The target is a peptidylprolyl isomerase from Alphaproteobacteria.

Target sequence: MKARFQTECGEFEIRLFLKEAPRTAGYFRDLISKGALDGSFFFRIVGSENASMRKENPIEVIQGGLREEDAQPVAPIAHEPTSQTGLSHKKWTLSTARHGAGETFGSFFICMRDEPELDYGGKRHPDGLGFAAFGEVVSGFETVNRIYERREAEEFLKNQIVITRCALV

Starting minibinder: QFLFNADSEADRERVLERVRQSPAGPLLEEIEALAERGQRAAFHRRLRELLEAIGERASEIIPEESGLTVEQYQEGIRQSFIPKDPI

Predicted structure:
């Protein structure tokens, strides 16, 4: 199953791994089907030169979707670690932001390089359970690169990048 | 002057190791197992119990020589499971 993102930087498409990560991919599928990501933003971009929130085990990602302060209370879903799903955090992988295990709030990120410290047993999340990968970019890679090139001196963007529409295709 | 930073891996691990060696160590191990198994209601309940125990039984859990406050121990434990940065 695929979803198409329309952004001010262009279009890209993702595949949702509904078989591998049914809870996490299903959660985002349901958000997308309700139009919940329409009018959301890419609001944070982390590159090697601007990482300031946490400098240990650095990442290169673009983050978008719902912000925590804008998310409705969501029934938490069971965490789907990469050791269980067989997925891994490679360049172009979509994964969900979280605080505690399974505590997603509709914010996703796209890896701009291989990120093994985001996998189960990795050091990025201090509980060692990693992040729940659920999808990958399959087309529009140049659009995703253009989004990444909008990174600023700070991780959180002053000039957020609107996601005008996100729909299942 | 406080040199502790709960965002620091080294500082969090120092707190975890001290708690693991204390009478609260078994509760910490239970919390880790509950997180692994995805038993979130029990995980949050036990984590709250640990944070309260650190406050109420500080002399049994926090070594005098650590130089850290109850609040720093609590924050180090909290962020080891629920960090402020969601990525």
């Amino acid at each position: 199953m695929k979803a198409r993102f329309q952004t001010e930087c262009g279009e890209f498409e993702i595949r949702l791994f509904l078989k591998e990560a049914p809870r996490t991919a299903g959660y985002f599928r349901d958000l997308i089907s309700k139009g919940a990501l329409d009018g959301s933003f890419f609001f944070r971009i982390v590159g090697s030169e601007n990482a300031s929130m946490r400098k240990e085990n650095p990442i290169e990602v673009i983050q978008g979707g719902l912000r925590e302060e804008d998310a409705q209370p969501v029934a938490p879903i069971a965490h789907e670690p990469t050791s269980q799903t067989g997925l891994s955090h490679k360049k172009w992988t979509l994964s969900t932001a979280r605080h505690g295990a399974g505590e997603t709030f509709g914010s996703f990120f796209i890896c701009m390089r291989d990120e093994p410290e985001l996998d189960y047993g990795g050091k990025r999340h201090p509980d060692g359970l990693g992040f729940a990968a659920f999808g990958e970019v399959v087309s529009g890679f140049e659009t995703v690169n253009r989004i990444y090139e909008r990174r600023e001196a700070e991780e959180f963007l002053k000039n957020q990048i609107v996601i005008t529409r996100c729909a299942l295709v | 002057q406080f040199l502790f930073n709960a965002d620091s891996e080294a500082d969090r691990e120092r707190v975890l190791e001290r708690v693991r060696q204390s009478p609260a160590g078994p509760l910490l191990e239970e919390i880790e197992a509950l997180a692994e198994r995805g038993q979130r209601a029990a995980f949050h309940r036990r984590l709250r119990e640990l944070l309260e125990a650190i406050g109420e039984r500080a002399s049994e859990i926090i070594p005098e020589e650590s130089g850290l406050t109850v609040e720093q121990y609590q924050e180090g434990i909290r962020q080891s499971f629920i960090p402020k940065d969601p990525i």

All structures and binding effects described here are computed, not measured.

## Design 1

The verdict on E9K, I82A, D85G and P86E is greatly reduced predicted binding. In the parent, the best design so far, Asp85 forms salt bridges with target Arg44 and Arg124, while Pro86 rests against target residues 97–99 and Phe105. Binder Ile82 touches target His99, and binder Glu9 hydrogen-bonds to target Glu56 and Asn57. The mutant has no reliable placement. Losing the Asp85 charge is a plausible cause, though no mutation is tested alone.

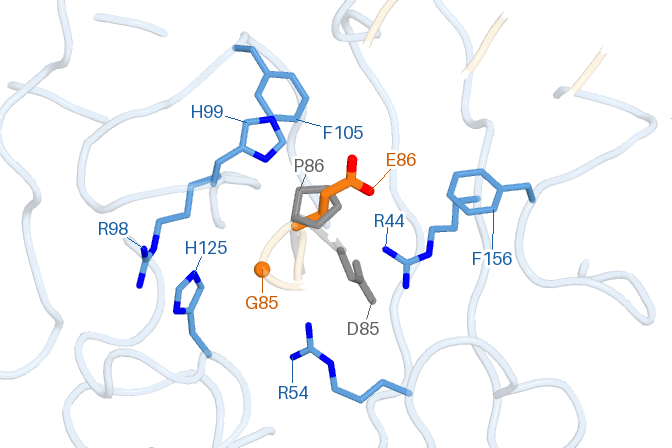
P86E and D85G near target Arg44, Arg98 and Phe105, with old side chains gray, new ones orange and target residues blue. The close-ups each come from a single predicted structure, whose polar contacts are dashed; some don't hold up in repeat predictions, and the text doesn't count them.

## Design 2

Predicted affinity with G38R, H44F and P86T declines steeply from the parent. There, Gly38 makes no lasting contact, His44 hydrogen-bonds to target Glu103, and Pro86 pairs its backbone with that of target Arg98. The mutant cannot be placed with confidence, so its contacts offer no explanation.

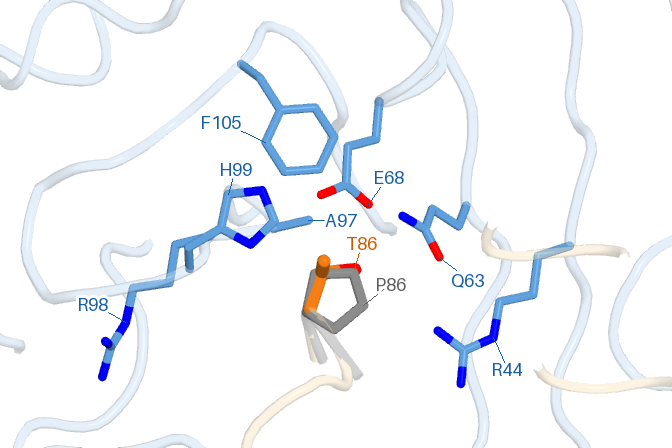
P86T beside target Arg98, His99 and Phe105.

## Design 3

S8D, L47M, K84Y and P86T are flagged as probably indistinguishable from the parent in predicted binding. Binder Thr86 keeps the backbone hydrogen bond to target Arg98 and the contact with Phe105, so proline appears dispensable. Binder Met47 reaches target Met53, while binder positions 8 and 84 lose only glancing contacts.

The binder shifts: its Arg40 and Ala41 meet target Phe156, its Arg40 pairs with target Glu68, and its Glu9 loses its hydrogen bonds. Gains and losses may cancel, and the parent stays.

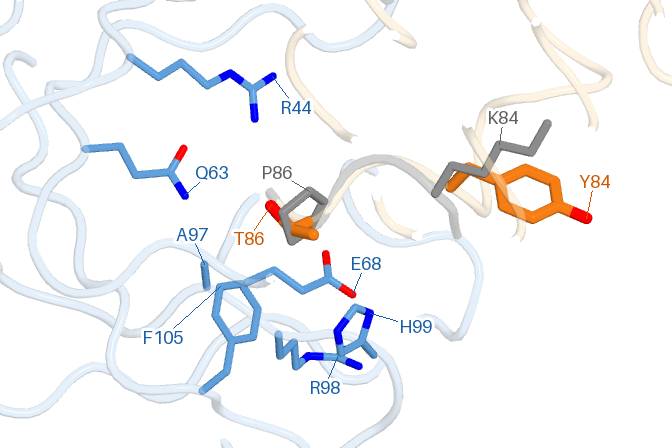
P86T and K84Y with target Arg98, His99 and Phe105.

## Design 4

Under D7A, F81A and D85F, the interface is expected to become much weaker. Binder Asp7 and Phe81 only graze the target, so suspicion falls on binder position 85, where phenylalanine cannot replace the salt bridges to target Arg44 and Arg124. No dependable bound model emerges to confirm this.

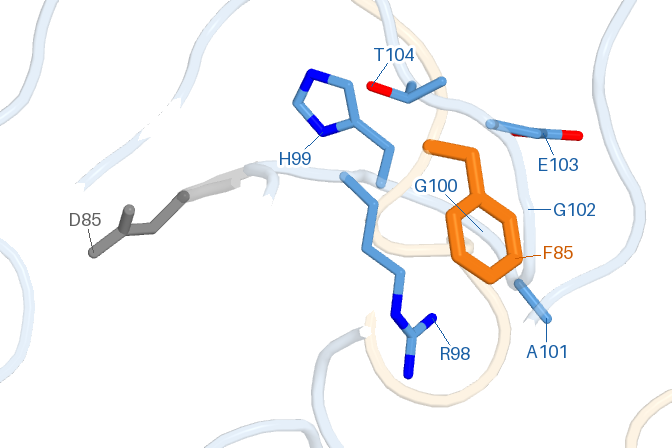
D85F, overlaid on the parent's pose, with target Arg98, His99 and Glu103.

## Design 5

The verdict on R40Q, S80H and P86T is greatly improved predicted binding. The binder repositions, and its residue 40, in helix 3, trades target Pro76 for Phe156. Binder Ala41 also meets that ring, while binder Phe43 and His44 settle against target Met53. Binder Thr86 retains the backbone bond to target Arg98 and lies against His99 and Phe105.

Binder position 80 gives up its backbone bond to target Asp127, and binder Glu9 loses its hydrogen bonds. Burying the nonpolar Met53 and Phe156 of the target may more than repay those losses. P86T has already appeared without a gain, so it is unlikely to be the whole explanation. This design becomes the parent, with all three mutations.

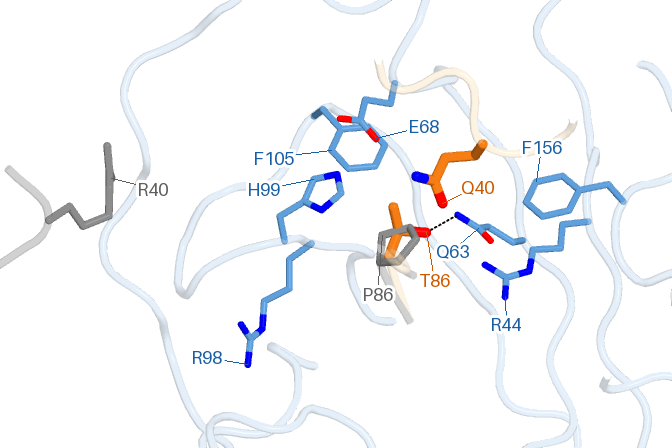
P86T and R40Q with target Arg98, His99, Phe105 and Phe156.

## Design 6

Computed affinity with F43I, H44E and R48K falls far below the parent's. All three lie in binder helix 3, where Phe43 contacts target Met53, His44 contacts target Met53 and Phe156, and Arg48 leans on target Glu154. The mutant's placement is uncertain. Isoleucine may cover the methionine poorly, and glutamate may be unwelcome on a nonpolar patch with acidic neighbors.

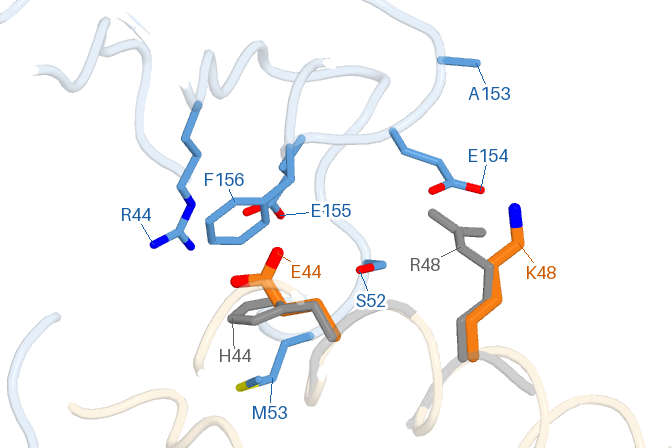
H44E and R48K, overlaid on the parent's pose, near target Met53, Glu154 and Phe156.

## Design 7

L47E, R78Q and I82L are flagged as much looser than the parent in predicted binding. Binder Leu47, Arg78 and Ile82 all touch target Met53, with Arg78 also reaching target Lys55, and Ile82 target Arg54 and Pro126. None of the replacements holds a contact. The binder moves, and its Gln40, Ala41 and Phe43 lose their packing too, suggesting that helices 3 and 4 depend on a shared grip around the methionine.

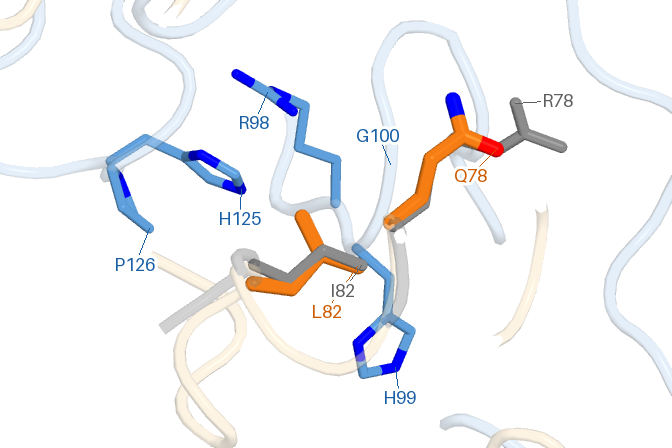
I82L and R78Q, with the parent overlaid on the new pose, and target His99, His125 and Pro126.

## Design 8

Under Q39L, L47F, R48Q and F81D, the modelled interface becomes far weaker. The parent's Gln39, Leu47 and Arg48 contact target Glu69, Met53 and Glu154 respectively, and its Phe81 brushes that methionine. A bulkier residue 47 or a charged residue 81 could disturb this packing, but there is no trustworthy complex to check.

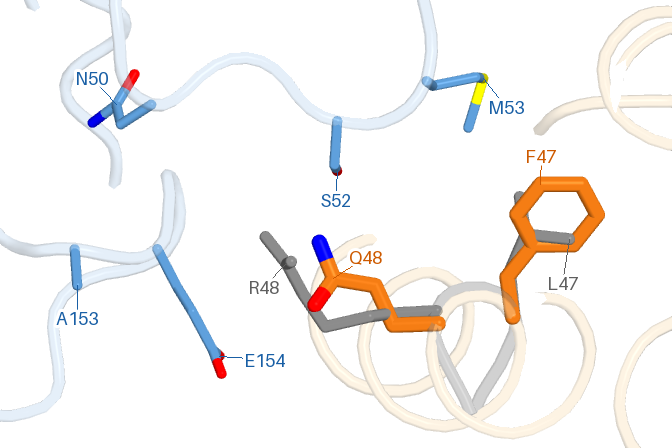
R48Q and L47F, overlaid on the parent's pose, near target Met53 and Glu154.

## Design 9

The verdict on F43I, L47M and D85V is sharply reduced predicted binding. All three binder positions contact target Met53 in the parent, and the mutant finds no clear binding position. Valine cannot pair with target Arg44 and Arg124, a likely cost, although removing the binder's Phe43 ring may also matter.

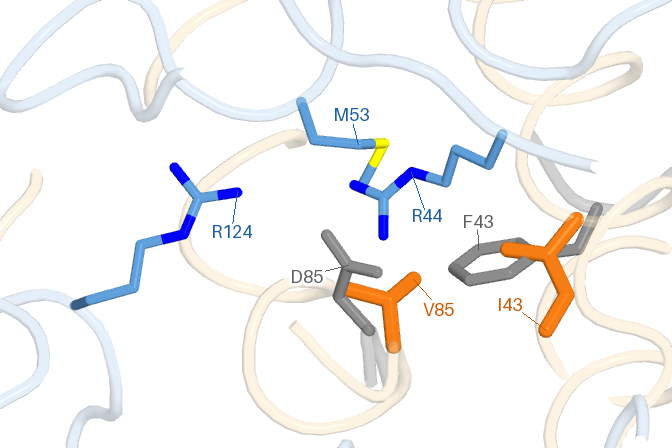
D85V and F43I with target Arg44, Met53 and Arg124.

## Design 10

Predicted affinity with R48L, D85Q and I87F drops far below the parent's. The binder's terminal Ile87 normally nestles against target Ile59, Gln63 and Phe109, where a ring may not fit. Glutamine removes the charge at binder position 85, and leucine replaces the arginine beside target Glu154. With no reliable structure, these possible costs remain inferences.

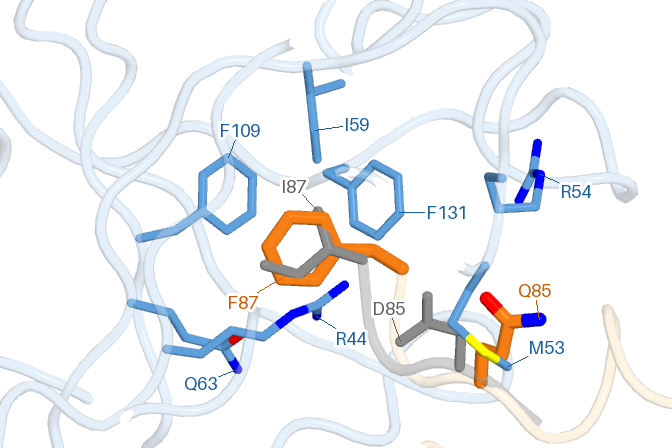
I87F and D85Q with target Arg44, Ile59, Gln63 and Phe109.

## Design 11

Q40R, R78Y and T86W are flagged as far looser than the parent in computed binding. Tryptophan may be too large for the place binder Thr86 occupies beside target His99 and Phe105. The other mutations alter side chains resting on target Phe156 (binder Gln40) and on target Met53 and Lys55 (binder Arg78). How the mutant would sit is unresolved.

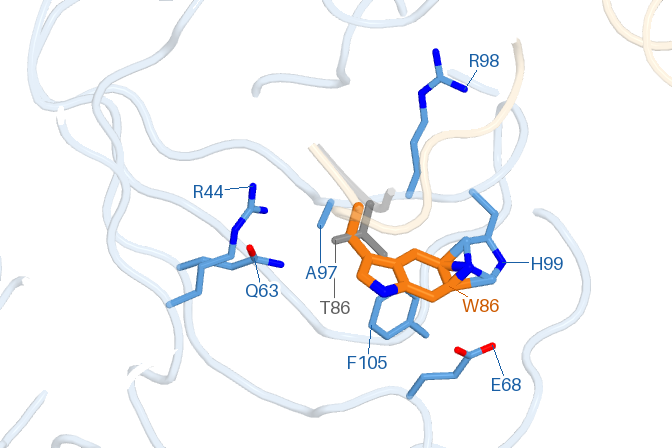
T86W with target Gln63, His99 and Phe105.

## Design 12

Under R78S, F81Y, I82V and K84E, the interface is predicted to weaken greatly. Binder Phe81 and Lys84 make only light contact in the parent. Shortening binder Arg78 and Ile82 plausibly loosens helix 4 from the target's Met53–Lys55 loop, though the mutant yields no convincing arrangement.

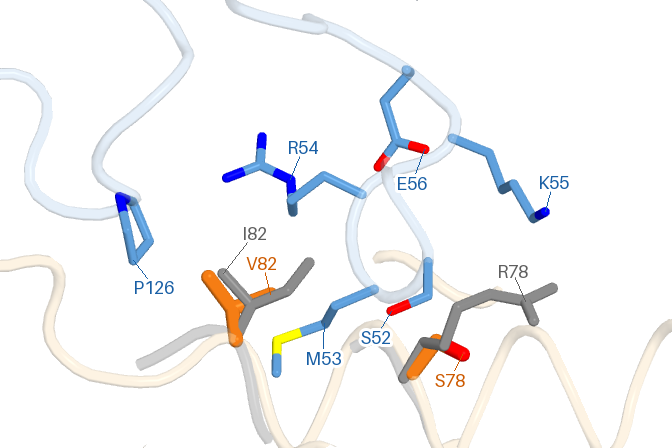
I82V and R78S, overlaid on the parent's pose, near target Met53, Arg54 and Lys55.

## Design 13

The verdict on Q40G, H44D and I82A is heavily reduced predicted binding. Each shrinks a binder side chain that covers target Phe156, Met53 or both, and the mutant has no settled pose. Glycine may also destabilize helix 3, while aspartate, like the glutamate in design 6, would bring negative charge to a nonpolar patch.

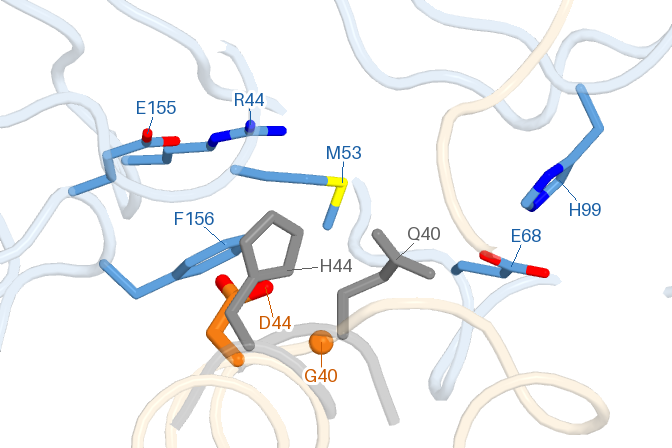
H44D and Q40G, overlaid on the parent's pose, near target Met53, Glu155 and Phe156.

## Design 14

Expected affinity with A41L, L47M and R78L shows a large decline from the parent. Binder Leu41 still meets target Phe156, and binder Met47 and Leu78 still meet target Met53. Contacts disappear between binder residues 78, 82 and 86 and target Lys55, Met53 and His99 respectively. Others appear, including a salt bridge from binder Arg45 to target Glu154, so the contacts do not readily explain so large a drop.

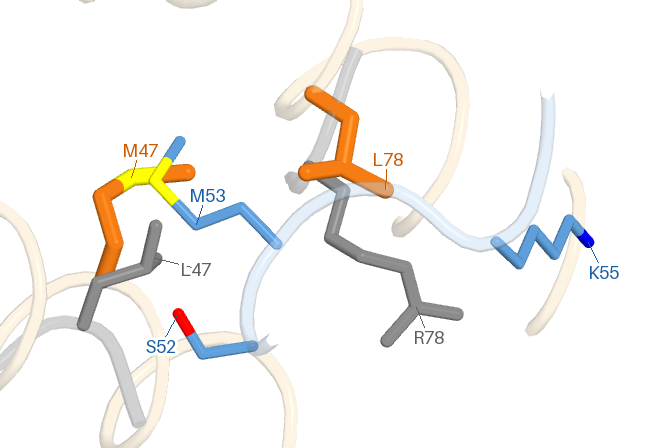
R78L and L47M with target Ser52, Met53 and Lys55.

## Design 15

G38R, H44F, K84F and T86N are flagged as tighter than the parent in predicted binding. Where binder Gly38 only skims the surface, Arg38 forms salt bridges with target Glu68 and Glu103 and touches His99. Binder Phe44 keeps the histidine's contacts with target Met53 and Phe156 and adds target Arg44, Ser52 and Glu155. Binder Asn86 preserves the backbone bond to target Arg98 and gains hydrogen bonds to target Arg44, Gln63 and Glu68. Binder Phe84 remains peripheral.

All four mutations are kept, and none can be credited alone. G38R and H44F also occur in the poorly rated design 2, so their value may depend on the pose adopted in design 5.

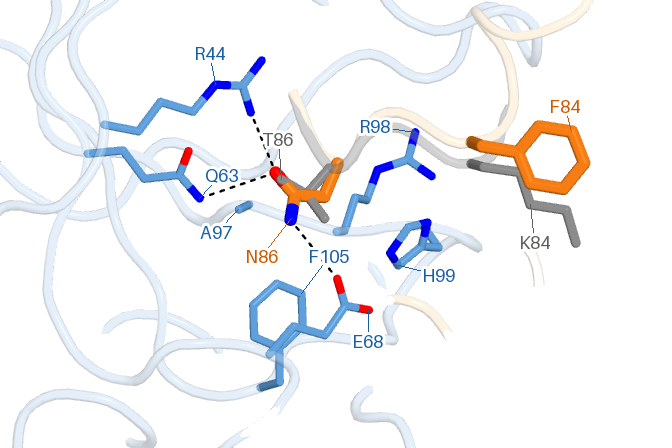
T86N and K84F with target Arg44, Gln63, Glu68 and His99.

## What the predictions favor

Design 15 is the best overall, with far stronger predicted binding than the start: QFLFNADSEADRERVLERVRQSPAGPLLEEIEALAERRQQAAFFRRLRELLEAIGERASEIIPEESGLTVEQYQEGIRQHFIPFDNI

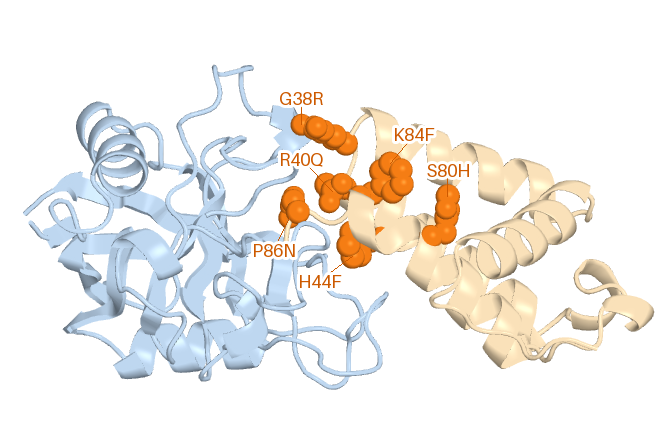
The final complex, with the target pale blue, the binder pale orange and side chains that differ from the start as orange spheres.

The predictions favor a binder tail with Asp85 between target Arg44 and Arg124, a compact hydrogen-bonding residue such as Asn86 paired with the backbone of target Arg98, and an aliphatic Ile87 against target Ile59 and Phe109. They also favor enclosing target Met53 with aromatic and long side chains: binder Phe43, Phe44, Leu47, Arg78, Phe81 and Ile82. Binder Gln40, Ala41 and Phe44 cover target Phe156, and binder Arg38 and Arg48 meet the target's glutamates.

Because mutations are always tested in groups, the cautions are inferences. The predictions disfavor replacing binder Asp85, putting large rings at binder positions 86 or 87, placing acids at 44 or 47, and trimming the side chains that surround target Met53.